A two-helix minibinder against a bacterial VRR-NUC domain protein

The surface covered by the binder was formed mainly by two helices of the target, a bacterial VRR-NUC domain-containing protein, together with neighboring loops and strands. It mixed aromatic and aliphatic side chains with several lysines and arginines. The binder had 68 residues, arranged as two helices joined by a loop.

Target sequence: MPKKKKPLIPLLPEVMDFRLANDERLEKKIQSDIMKYLKSVPYSSFAKIAQGPWSKDGVSDIVGCFYGRSVVMEVKRKTTEPTALQATYLNDNVKARGFSAVVRSVPDAKEVIRRIWFQIRNEI

Starting binder sequence: MTKFELEERLFQAWLETQDTIYILRLPADPDDDDTDTYKGLPPATKAAIAAHKARARSLKRQLYKLRQ

The predicted pose of the binder on its target:
């Protein structure tokens, strides 16, 4: 059976989708380690959104604030992509001037934080 | 130095400290932040990781003091 691909709504170019590491662990473990990292980030407040109807309706796995900015992250394994509802949520947050990302490893989440910090610093 | 400039330097230092921790863990499992993930690292490397983690916490405390 060929590798499964989900139908996709295109992510806006502003949605960060880094692939900096090859993390092959279960999505649950990847998400847990990303949350541990995010909780360490100064000037941030992140929460993991519980699995349920709202997750299936596109709300991102991780929602929060960093340096006064809305940040949402969808956690995916290497071979999966956001669903249409998840992509819509990520795109809508970008349209509202927030930051959105798809993250598949802790290095991806670290790069998201670095990129946002870089933008904040450059806005001075 | 302004508070803004100090904040920038402290946050940059925090980011660099996190990068150093990641590099030191590369011989093990760099994506797993649990203590068991560096099993087999040399004792000096484990000590360096612990020291950099303490530095990161100190930098974070300094950042929040700027916001008081």
């Amino acid at each position: 059976m060929p590798k499964k691909k989900k139908p996709l709504i295109p992510l806006l170019p502003e949605v960060m989708d880094f692939r900096l590491a090859n993390d092959e662990r279960l999505e649950k473990k990847i998400q847990s380690d990303i949350m541990k990292y995010l909780k360490s980030v100064p000037y941030s407040s992140f929460a993991k959104i519980a699995q349920g109807p709202w997750s299936k309706d596109g709300v991102s796995d991780i929602v929060g604030c960093f340096y006064g900015r809305s940040v949402v992250m969808e956690v995916k394994r290497k071979t999966t992509e956001p669903t249409a509802l998840q992509a819509t949520y990520l795109n809508d947050n970008v349209k509202a001037r927030g930051f959105s990302a798809v993250v598949r490893s802790v290095p991806d989440a670290k790069e998201v934080i670095r990129r946002i910090w870089f933008q904040i610093r450059n806005e001075i | 130095m302004t508070k803004f400039e100090l904040e920038e330097r402290l946050f940059q230092a925090w980011l660099e400290t996190q990068d150093t921790i990641y590099i030191l863990r590369l011989p093990a499992d760099p994506d797993d932040d649990d203590t068991d993930t560096y099993k087999g690292l040399p004792p000096a490397t484990k000590a360096a990781i612990a020291a950099h983690k303490a530095r990161a916490r100190s930098l974070k405390r300094q950042l929040y003091k700027l916001r008081q």

All structures were predicted, and every binding outcome was computed from their interfaces rather than measured. Each mutant was compared with the parent sequence, meaning the best design up to that point.

The first mutant was E7L, in the binder's first helix, where E7 hydrogen-bonded to target Y43 and Y67 and rested against Y43. With E7L in place, the target was predicted to be engaged less well than by the parent sequence. No reliable pose emerged. Leucine's side chain cannot form hydrogen bonds, which may have left the tyrosine hydroxyls without a partner.

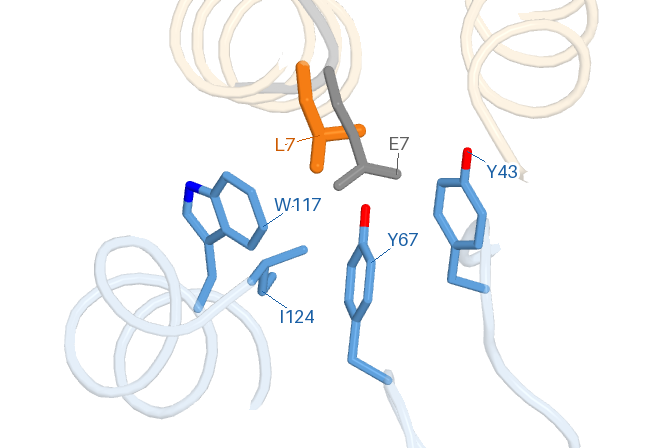
E7L near target Y43, Y67, W117 and I124, with the old side chain gray, the new one orange and target residues blue. Here and below, any dashes link polar atoms that lie close in one sampled model; the text goes by what most predictions agree on, which may be fewer bonds.

L15Y changed a first-helix leucine that had no consistent contact with the target. It rendered the binder stickier in the prediction and entered the parent sequence. Y15 lay against target K110 and R114 and hydrogen-bonded to the K110 backbone, although binder E7 lost its bond to target Y43. Tyrosine probably suited this site because its ring can cover the aliphatic stems of basic residues while its hydroxyl reaches a polar partner.

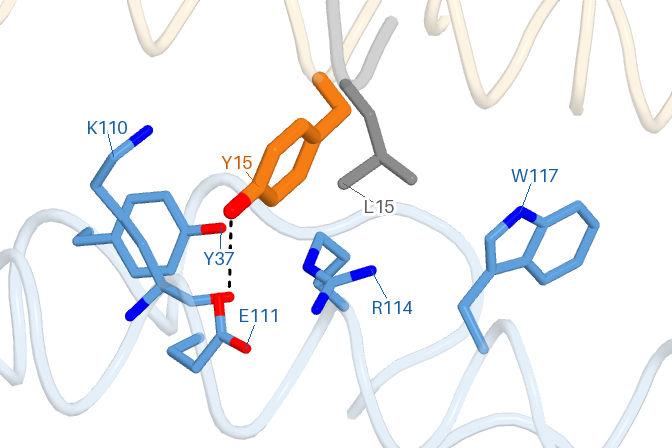
L15Y with target Y37, K110, E111, R114 and W117.

R25L/D31N altered one residue in the first helix and one in the loop, neither in regular contact with the target. The variant showed improved predicted binding, and both mutations were carried forward. L25 remained off the interface, while the N31 backbone hydrogen-bonded to target K29. A change in loop shape may have helped, but the two mutations were never separated.

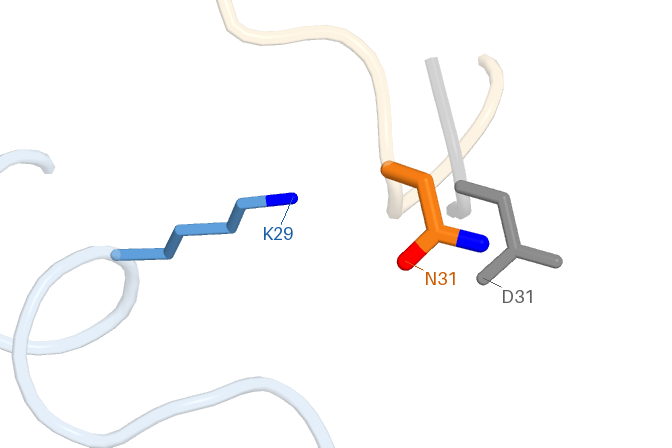
D31N with target K29.

Y15F/Q18E removed the hydroxyl from Y15, which touched target K110 and R114, and put a charge on a first-helix residue that only grazed target Y37 and S40. This pair was likely a setback. F15 lay against target I113, R114 and W117 with no bond to K110, E18 brushed S40 and K110, and binder D19 lost its packing on K110. The missing hydrogen bond was a plausible cause, though Q18E may have contributed.

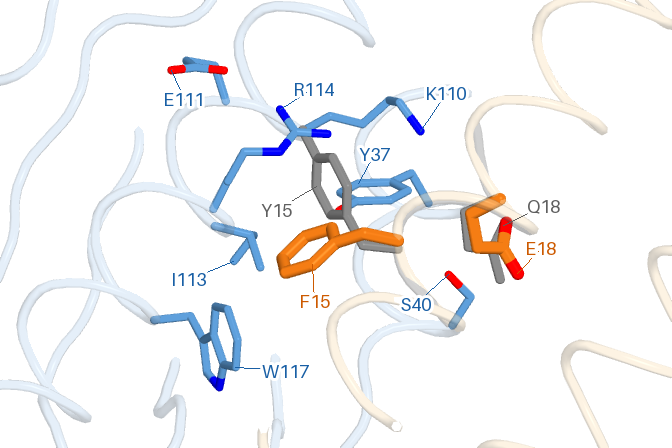
Y15F/Q18E with target Y37, S40, K110, E111, I113, R114 and W117.

W14V replaced a first-helix tryptophan that spread across target Y37, S40, V41 and P42. The model indicated severely impaired binding. It could not place the binder with confidence. Valine is probably too small to cover this patch, and it also favors helices less.

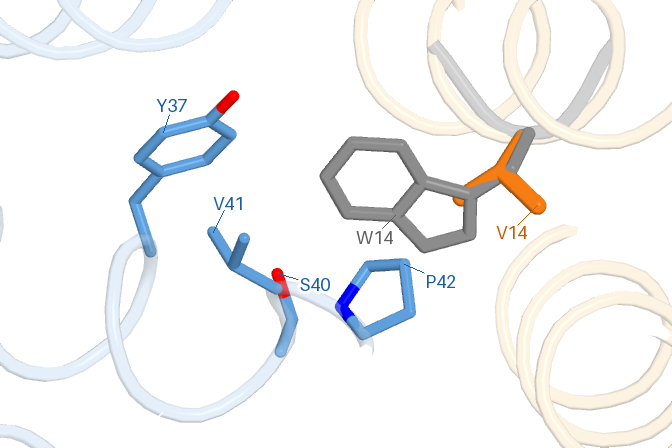
W14V laid onto the parent's pose, with target Y37, S40, V41 and P42.

Q12F/L63A changed both helices. Q12 had no stable target contact, whereas L63, in the second helix, sat against target P42 and hydrogen-bonded through its backbone to Y43. With these mutations, the target was predicted to be engaged about as well as before, and the parent sequence was retained. F12 reached target R114, W117 and F118, while A63 touched Y43 but lost both of the leucine's interactions. A gain may have offset a loss, or neither may have mattered much.

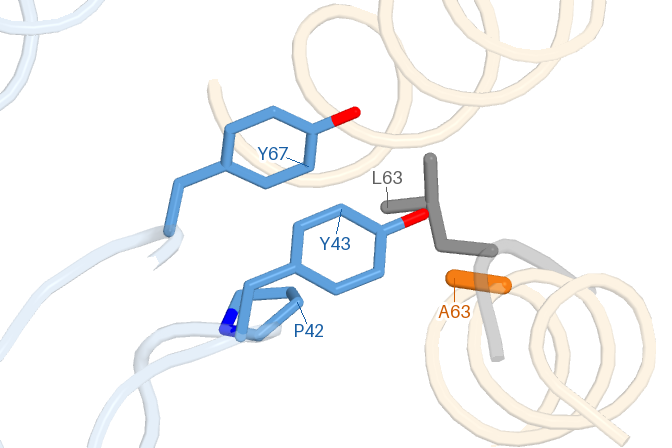
L63A with target P42, Y43 and Y67.

F11W/L63I enlarged F11, a first-helix residue nestled among target P42, F66 and W117, and reshaped the leucine beside target P42 and Y43. The pair made the modelled binder far less sticky. No dependable pose was found. Tryptophan may have overfilled the site, and β-branched isoleucine may have strained the second helix, but their effects could not be distinguished.

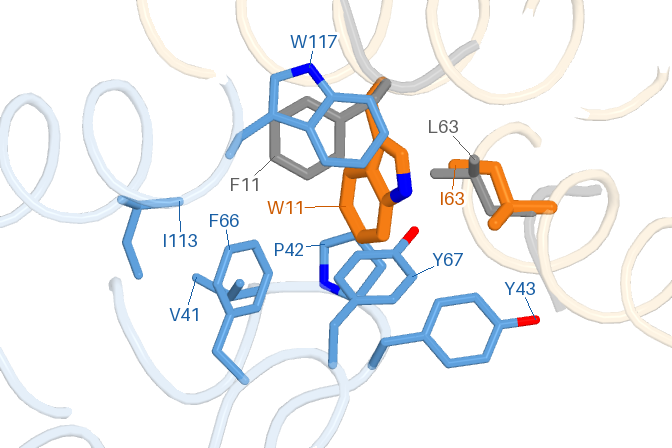
F11W/L63I laid onto the parent's pose, with target V41, P42, Y43, F66, Y67, I113 and W117.

Y15W/R67Y changed the tyrosine on target K110 and R114 along with a second-helix arginine. That arginine lay against target Y43, Y67 and I124 and hydrogen-bonded to the I124 backbone. The variant showed reduced predicted binding. W15 preserved the tyrosine's contacts, including the hydrogen bond, but the binder's new Y67 touched only target Y43. The salt bridge to target R121 also passed from binder E8 to E7. Losing the arginine's reach seemed the likelier cause, although a cost from W15 was not excluded.

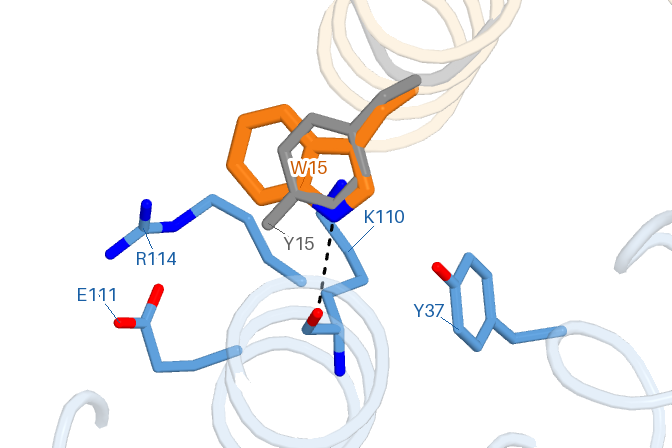
Y15W with target Y37, K110, E111 and R114.

E8W/F11M replaced two first-helix residues, the glutamate salt-bridged to target R121 and the phenylalanine against target P42, F66 and W117. The combination was likely a major setback. It yielded no trustworthy pose. Removing a charge pair or exchanging a flat ring for a flexible chain could each have been responsible.

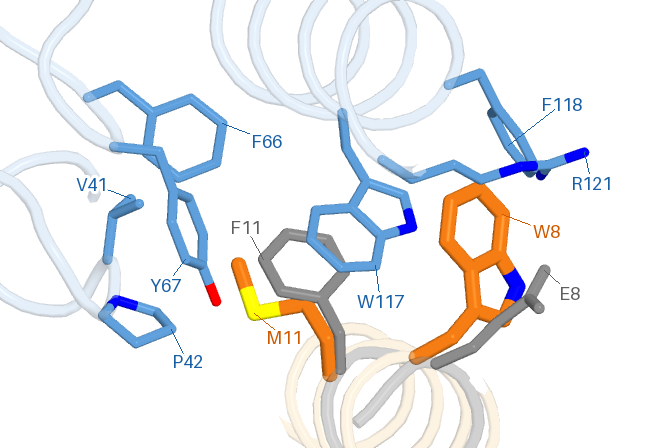
E8W/F11M laid onto the parent's pose, with target V41, P42, F66, Y67, W117, F118 and R121.

F4R/D29E changed a residue near the start of the first helix and another in the loop. F4 had touched target I124 in the starting design, but neither residue had a persistent contact in the parent sequence. The model indicated improved binding, and both mutations were kept. R4 lay against target N122, while E29 stayed off the interface. Arginine may have suited this partly exposed edge better than phenylalanine, but so small a contact change did not clearly explain the gain or assign it to either mutation.

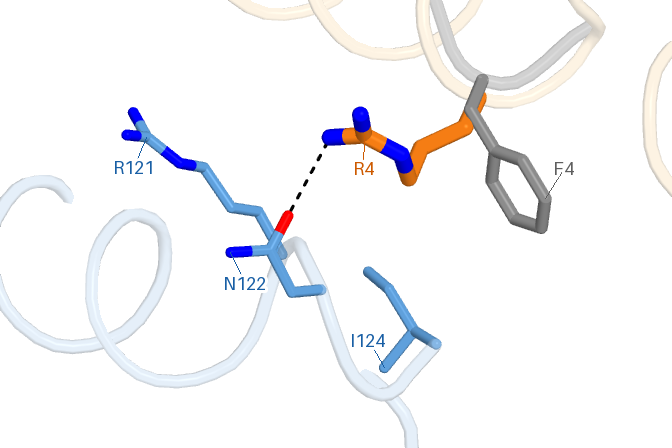
F4R with target R121, N122 and I124.

F11I changed only the ring seated among target P42, F66 and W117. With F11I in place, the target was predicted to be engaged far less well than by the parent sequence. The binder had no convincing pose. Because this mutation stood alone, it suggested that hydrophobicity was insufficient here and that phenylalanine's shape mattered.

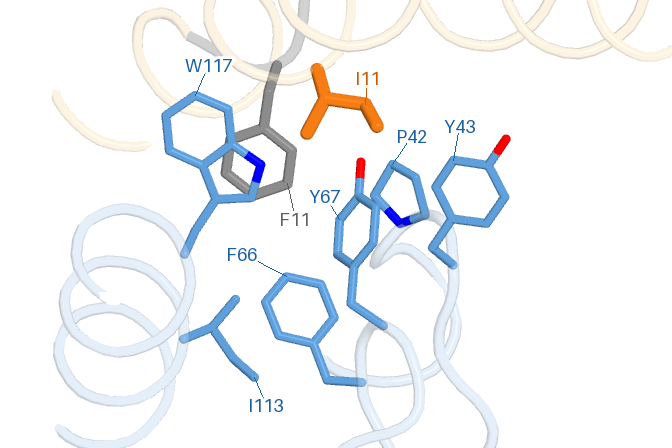
F11I with target P42, Y43, F66, Y67, I113 and W117.

F11A/Y64F removed that same ring and the hydroxyl of Y64. This second-helix tyrosine lay on target P42 and Y43 and made hydrogen bonds with Y43. The mutations left the binder much less sticky in the prediction. Its placement was again uncertain. Emptying the F11 site could have accounted for the result, so little was learned about the Y64 hydroxyl.

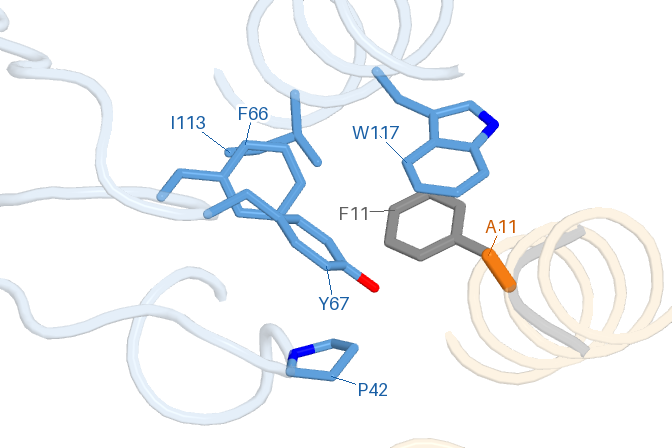
F11A laid onto the parent's pose, with target P42, F66, Y67, I113 and W117.

Q18N/T35S shortened the glutamine that skimmed target Y37 and S40 and trimmed a loop threonine with no regular target contact. The variant showed essentially unchanged predicted binding and was not adopted. N18 lightly touched target Y37, S40 and K110, and S35 stayed clear. Both were conservative changes at positions that probably contributed little.

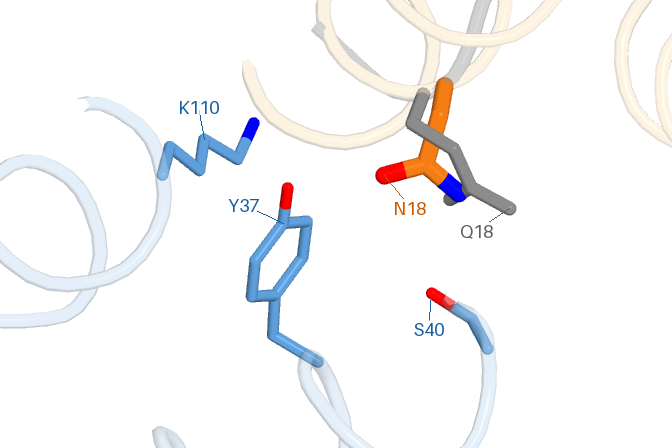
Q18N, from the double mutant, with target Y37, S40 and K110.

Q18N alone shortened the same residue at the edge of target Y37 and S40. It was likely a wash, and the parent sequence stood. N18 made the same faint contacts, while packing on target K110 passed from binder D19 to Y22 and binder F11 gained target Y67. Together with the preceding mutant, this suggested that T35S was also roughly neutral.

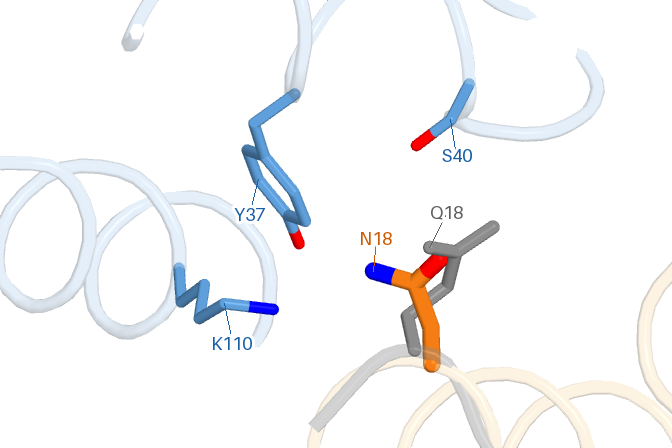
Q18N with target Y37, S40 and K110.

Q18N/L63M combined that marginal change with replacement of the leucine that touched target P42 and bonded through its backbone to Y43. The model indicated impaired binding. M63 kept those interactions and added packing on Y43, but neighboring binder Y64 lost its P42 contact and its own backbone's bond to Y43. Binder E7 also shifted from target W117 to Y43. Since Q18N alone had been neutral, L63M was the probable cause, perhaps because the longer chain displaced Y64.

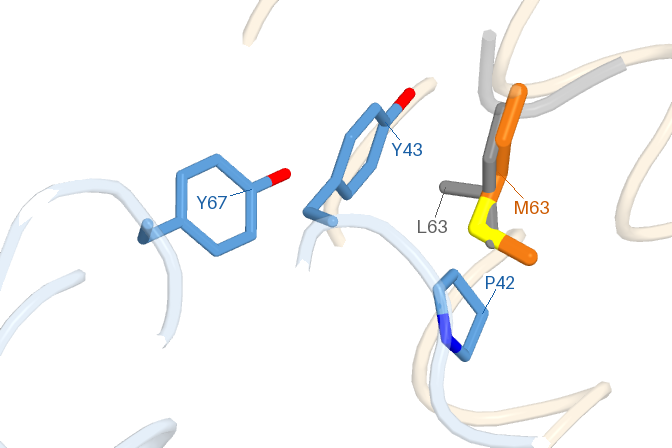
L63M with target P42, Y43 and Y67.

E7Y/W14L replaced the glutamate that hydrogen-bonded to target Y67 and touched W117, along with the tryptophan over target Y37, S40, V41 and P42. With this pair in place, the target was predicted to be engaged far less well. No pose was reliable. Each position had already suffered from a single substitution, so both the lost carboxylate and the lost indole may have counted.

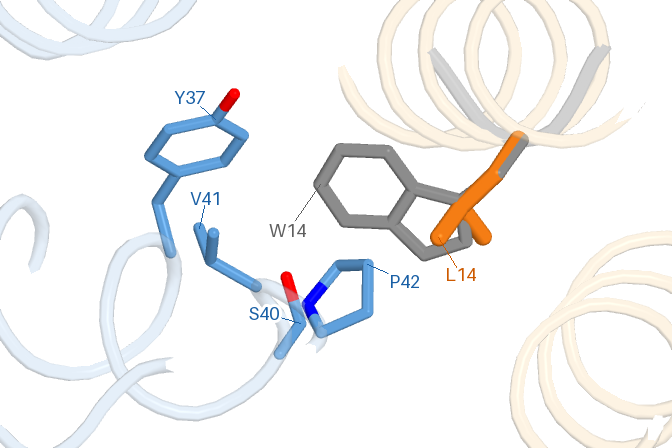
W14L laid onto the parent's pose, with target Y37, S40, V41 and P42.

The best design overall was F4R/L15Y/R25L/D29E/D31N. It was predicted to bind far better than the starting design, with a confidently modelled interface.

Final binder sequence: MTKRELEERLFQAWYETQDTIYILLLPAEPNDDDTDTYKGLPPATKAAIAAHKARARSLKRQLYKLRQ

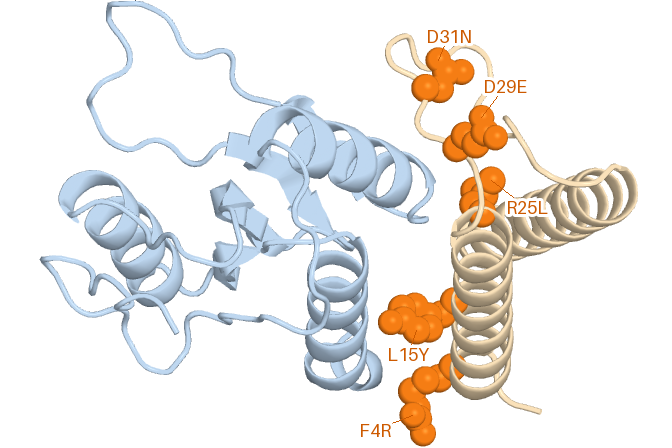
The final complex, with the target pale blue, the binder pale orange and side chains that differ from the start as orange spheres.

The predictions favored three aromatic residues on the binder's first helix: F11 among target P42, F66 and W117, W14 over target Y37 and S40 to P42, and Y15 against target K110 and R114, with a hydrogen bond to the backbone. Around them, binder E7 bonded to target Y67, and binder E8, D19, D32 and D34 paired with target R121, K110, K29 and K36, respectively, though none of these salt bridges was tested alone. On the second helix, binder K60, L63, Y64 and R67 covered the region around target P42 and Y43, with R67 extending to I124.

The predictions argued against replacing F11 or shrinking W14, against leucine at binder position 7 and, less directly, against methionine at 63 or losing R67. Binder positions 18 and 35 tolerated conservative changes. The favored designs kept the existing aromatic core and added contacts at its margins, though extra contact alone did not guarantee better predicted binding.